The target was a DUF1735 domain-containing protein from Emticicia, and the sequence used may represent a single domain of it. Its site combined strands with neighbouring loops and offered a mixture of hydrophobic side chains, polar groups and lysines.

Target sequence: MKKTIYILFLGLIILASACEKKDPFVDRVVSPLLFLVIDDNGVASSGLTTEPTVSSKISKDVTFSVKLVELDKTNILDNTKGIDSLAVKSLPISLSIRGGAKIGDLTTNEKGMARLTKSWVDLGIAAPKAGTTVLLSWSGTYKDVKFTKYTRVQGAN

The starting design was a helical minibinder of 88 residues: SEELRRKIEELREELEEIAEEYGEEQFKEAFEDLEDLERVVEQMPQMDEEEAKRILKRLVFFIRVDVGNDLEDAYEFIEKAKEVYDLL

All structures and effects on binding were predicted computationally, and none was measured. Each step introduced substitutions into the template, the best design up to that point. The starting design, which served as the first template, could not be placed reliably on the target.

## Step 1: R54A and F61K

The predicted effect of R54A and F61K was weaker binding. In binder helix 3, the pair removed a long cationic side chain and exchanged an aromatic ring for a charged one. Neither template nor variant had a dependable binding mode, so no contact could account for the decline.

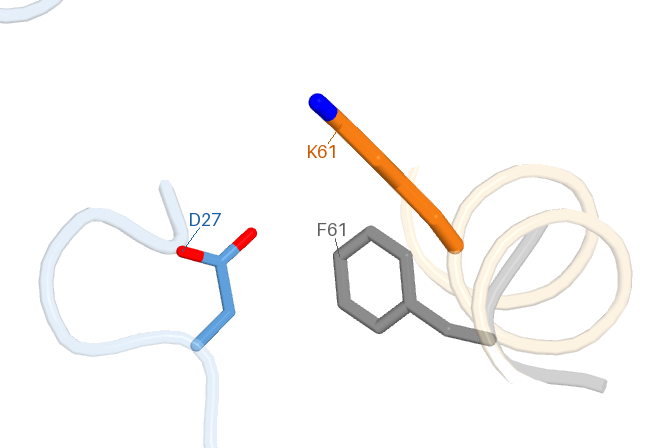
F61K near target D27, with the old binder overlaid on the new pose, the old side chain in gray, the new one in orange and target residues in blue. Throughout, dashed lines are the polar contacts of just the one model drawn; only those that persist from model to model count as bonds in the text.

## Step 2: R54K, I55M and R58N

R54K, I55M and R58N together were expected to weaken the complex. These helix 3 substitutions kept the charge at position 54, made the hydrophobic residue at 55 more flexible, and shortened and neutralized position 58. The binder's placement remained uncertain, leaving the cause unresolved.

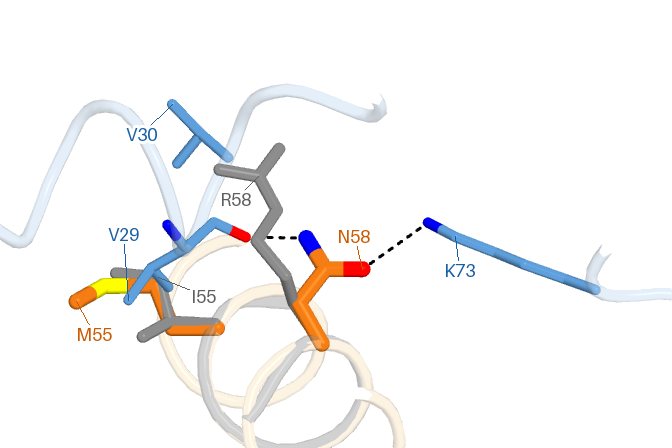
R58N and I55M with target V29, V30 and K73, the old binder overlaid on the new pose.

## Step 3: F62E and D70V

Predicted binding strength for the F62E, D70V variant was lower than for the template. Helix 3 gained a carboxylate in place of a ring at position 62 and lost one at 70. Without a reliable model of the complex, the two effects could not be separated.

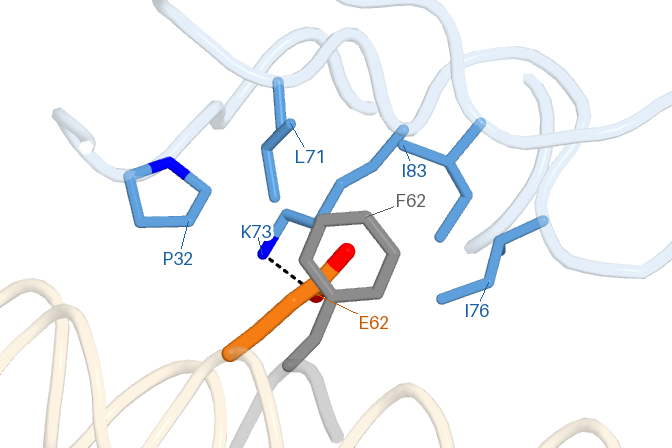
F62E with target P32, L71, K73, I76 and I83.

## Step 4: E32F and R58Q

The modelled result of E32F and R58Q was weaker binding. An aromatic ring replaced an acid in helix 2, and a neutral amide replaced arginine in helix 3. As in step 2, loss of R58 accompanied a decline, but other substitutions and an undefined interface prevented attribution.

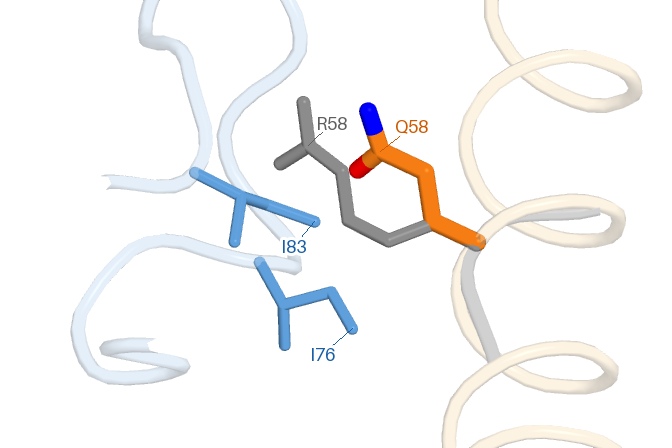
R58Q with target I76 and I83, the old binder overlaid on the new pose.

## Step 5: E51Y and N69H

E51Y and N69H were expected to leave the strength of the complex essentially unchanged. Both placed rings capable of hydrogen bonding on helix 3, but no settled binding mode emerged. The variant was not carried forward.

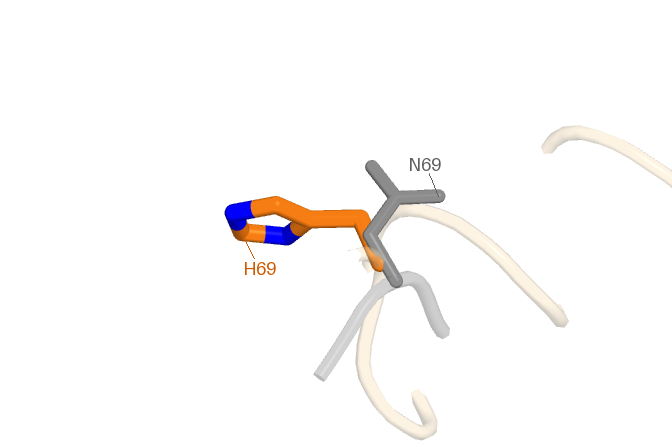
N69H, with the old binder overlaid on the new pose and no target residue close enough to be drawn.

## Step 6: R54Y and R58F

Binding of the R54Y, R58F variant was computed to be weaker than that of the template. Two arginines one turn apart on helix 3 became aromatic, trading positive charge for nonpolar surface. The orientation on the target stayed ambiguous and offered no explanation.

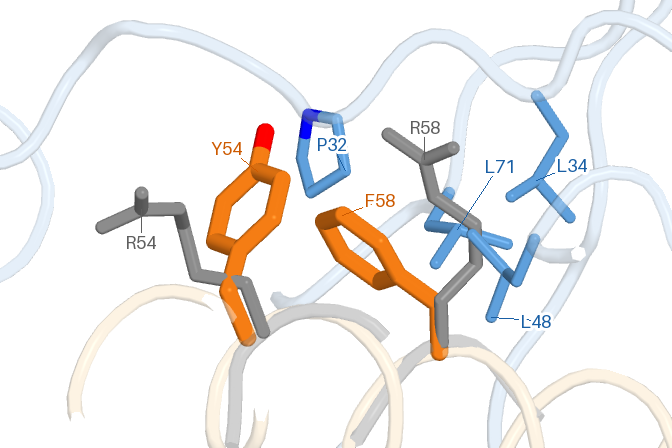
R58F and R54Y with target P32, L34, L48 and L71, the old binder overlaid on the new pose.

## Step 7: E51F and F62W

The predicted effect of E51F and F62W was weaker binding. Both added aromatic bulk to helix 3, and again no trustworthy contacts could be assigned. The starting design remained the template.

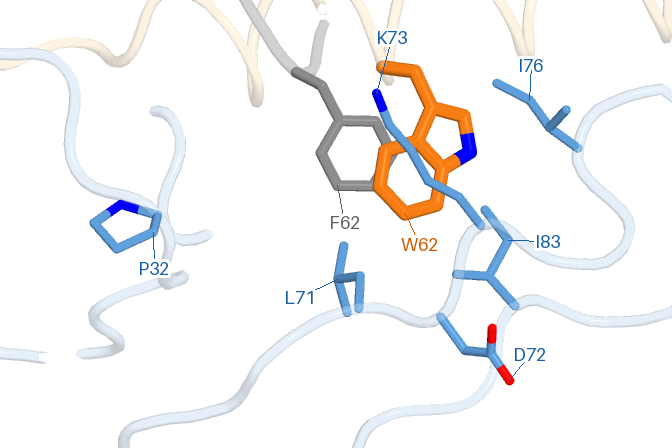
F62W with target P32, L71, D72, K73, I76 and I83.

## Step 8: E25V, E29D and D73E

E25V, E29D and D73E were expected to strengthen the complex, and the variant became the template. The binder now adopted a defined position. In helix 2, V25 made no persistent contact and D29 only grazed target K73. Binder E73, in the loop after helix 3, formed a salt bridge with target K22. The longer reach of glutamate may have helped, although no substitution was tested alone.

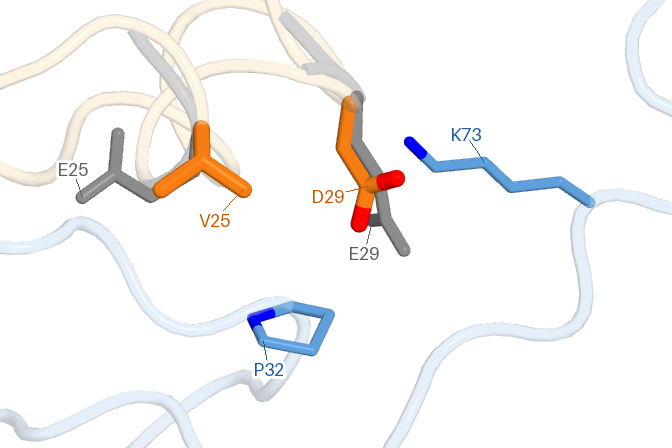
E29D and E25V with target P32 and K73, the old binder overlaid on the new pose.

## Step 9: F62V and D70V

Predicted binding strength for the F62V, D70V variant was far higher than for the template, and both helix 3 substitutions were carried forward. Binder F62 had rested against target L71, K73, I76 and I83, and V62 kept all of these but L71. Binder D70 had lain against target T148 and K149, whereas V70 had no lasting contact.

The binder also shifted on the target. Its R58 gave up hydrogen bonds to the backbone of target N75 and K81, and instead lay against target N79 and bonded to its backbone. Binder R54 gained a hydrogen bond to N79 as well. A smaller hydrophobic residue at 62 may have let the helix seat better. D70V had been unsuccessful alongside F62E in step 3, but that template differed, so neither substitution could take sole credit.

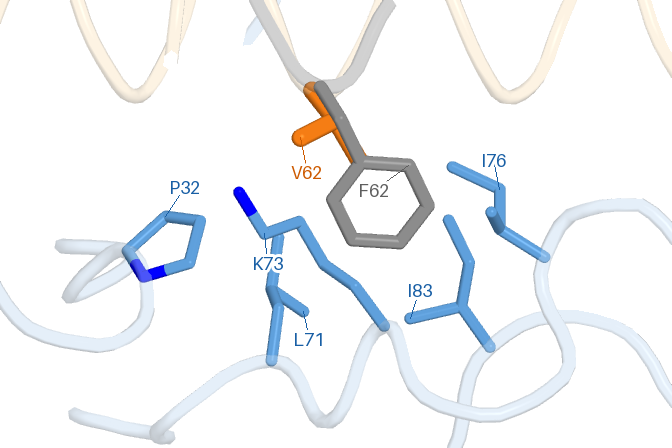
F62V with target P32, L71, K73, I76 and I83.

## Step 10: R64M

The computed result of R64M was weaker binding. From helix 3, R64 had hydrogen-bonded to the backbone of target G47 and T49 while lying along G47 and L48. Methionine retained only the L48 contact, and in helix 4 binder I78 and K82 lost contact with target T50 and T49, respectively.

New hydrogen bonds, from the binder's G68 backbone to target K149 and from binder K82 to the target's L48 backbone, apparently did not compensate. This loop seemed to need the hydrogen-bond donors of arginine, which the methionine side chain lacks.

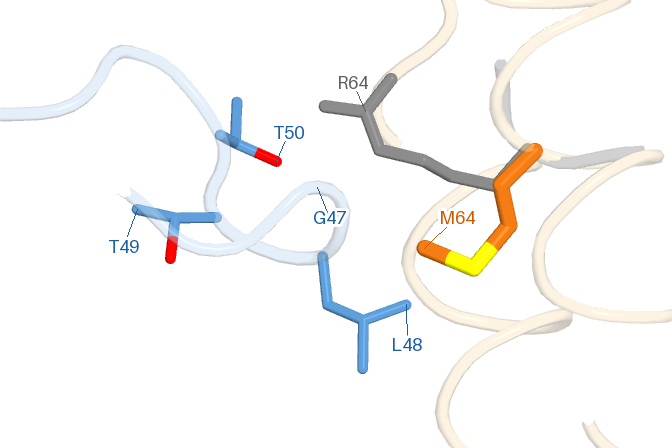
R64M with target G47, L48, T49 and T50.

## Step 11: L59E, D66Y and Y85H

L59E, D66Y and Y85H were expected to weaken the complex severely, and the variant could no longer be positioned reliably. In helix 3, L59 had leaned on target I76 and L77, and D66 had formed a salt bridge with target K73. In helix 4, Y85 had covered target L48. Placing a charge against hydrophobic residues, removing a partner of the lysine and introducing a smaller, more polar ring could each have contributed.

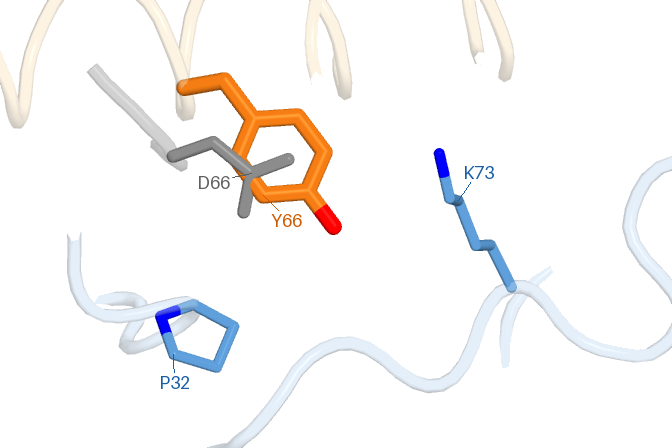
D66Y with target P32 and K73.

## Step 12: F61Y

Binding of the F61Y variant was computed to be far weaker than that of the template. F61, in helix 3, had nestled among target L34, G47, L48 and L71, but tyrosine reached only L48. Binder R64 also lost its hold on target G47 and T49. In exchange, binder N69 hydrogen-bonded to the target's S31 backbone and binder V70 met target V30.

The only chemical difference was a hydroxyl group. This suggested a snug, nonpolar site that could not accommodate it without disturbing the neighbouring arginine.

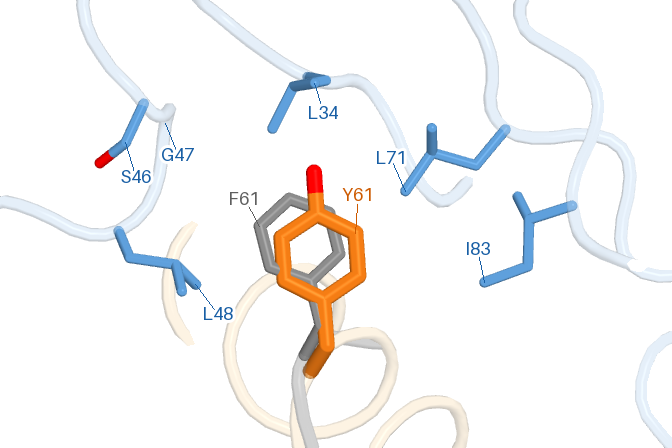
F61Y with target L34, S46, G47, L48, L71 and I83.

## Step 13: D33N, E51Q and V62Q

The predicted effect of D33N, E51Q and V62Q was much weaker binding, with no dependable binding mode remaining. D33, in helix 2, had formed a salt bridge with target K73. In helix 3, E51 had touched target N79, and V62 had sat against target K73, I76 and I83. Neutralizing D33 and putting a longer, polar side chain against the isoleucines were both plausible causes, but their shares were unknown.

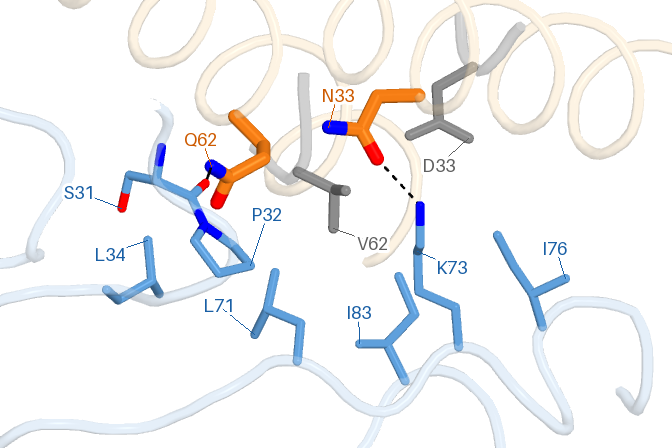
V62Q and D33N with target S31, P32, L34, L71, K73, I76 and I83.

## Step 14: I55N

I55N was expected to strengthen the complex, and this variant became the template. Both isoleucine and asparagine at this helix 3 position lay against target L77, so the direct contact did not explain the gain.

Nearby hydrogen bonds were rearranged. The binder's E51 backbone and R58 formed new ones to target N79, while R54 lost its bond to N79 and R58 lost those to the backbone of target D78 and N79. The smaller side chain may have allowed a better fit around this loop.

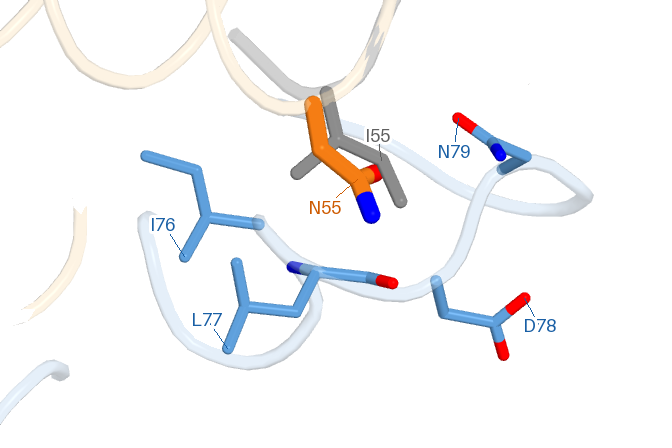
I55N with target I76, L77, D78 and N79.

## Step 15: R64M and I78M

Predicted binding strength for the R64M, I78M variant was lower than for the template. As in step 10, M64 kept the contact with target L48 but lost the backbone hydrogen bonds to G47 and T49. In helix 4, I78 had rested on target T50, which M78 only brushed.

The binder's G68 backbone replaced its N69 as a hydrogen-bond partner of target K149, and binder K82 lost contact with target T49. Since R64M had been unfavorable alone, it may have sufficed to cause the decline.

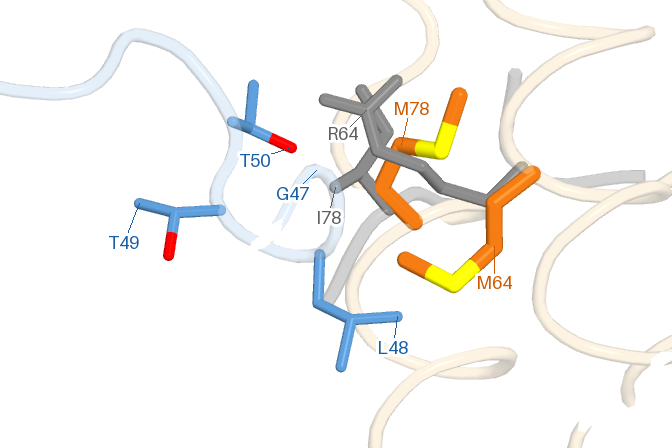
R64M and I78M with target G47, L48, T49 and T50.

## Step 16: R54L

The modelled result of R54L was weaker binding. R54, in helix 3, had lain against target N79, which the shorter leucine scarcely reached. The binder's E51 backbone lost its hydrogen bond to N79, and binder R58 ceased to rest against that residue, despite regaining a bond to its backbone. Arginine thus appeared to support the arrangement around N79 even without a hydrogen bond of its own.

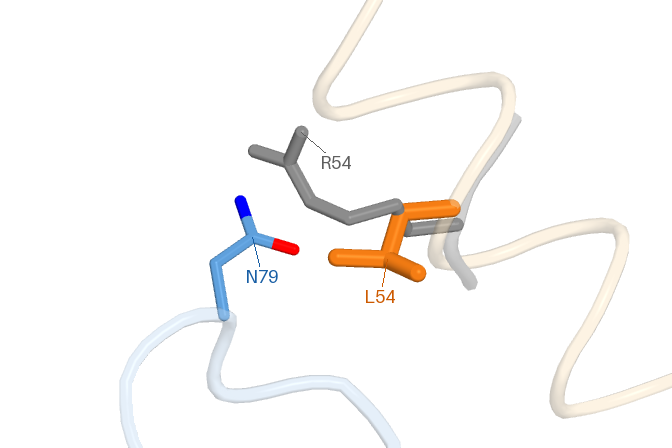
R54L with target N79.

## Final design and requirements of the site

The best design overall came from step 14 and carried E25V, E29D, I55N, F62V, D70V and D73E. It was predicted to bind far better than the starting design, through a well-defined interface.

Final sequence: SEELRRKIEELREELEEIAEEYGEVQFKDAFEDLEDLERVVEQMPQMDEEEAKRNLKRLVFVIRVDVGNVLEEAYEFIEKAKEVYDLL

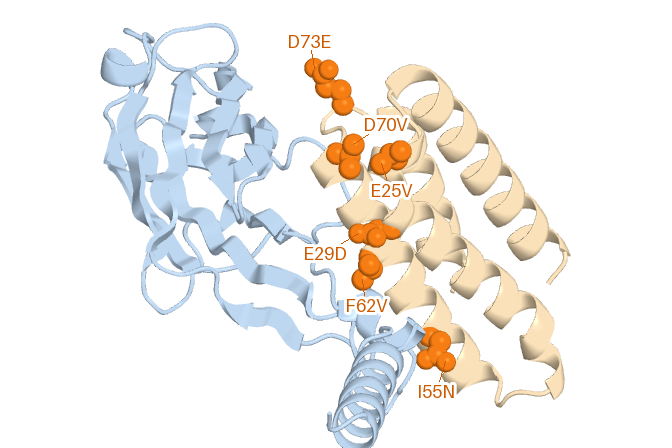
The whole final complex, with the target in pale blue, the binder in pale orange and side chains that differ from the start as orange spheres.

The predictions favored a hydrophobic core on binder helix 3. It comprised phenylalanine at 61 against target L34, L48 and L71, valine at 62 and leucine at 59 around target I76, and valine at 65 against target P32, L34 and L71. Polar contacts flanked this core. Binder R64 held the backbone of target G47 and T49, R54 and R58 engaged target N79, and the acids D33 and D66 paired with target K73. Asparagine was preferred to isoleucine at binder position 55.

Further out, binder N69, E72 and E73 met the target strand from T148 to Y150, while Y75, I78, K82 and Y85 of helix 4 lined the target loop from L48 to E51. None of these was tested alone.

The predictions most clearly disfavored a hydroxyl on the ring at 61, methionine at 64 and leucine at 54. Less certainly, because the evidence came from combined substitutions, they argued against a charge at 59, bulky or polar residues at 62, and removal of the acids facing target K73.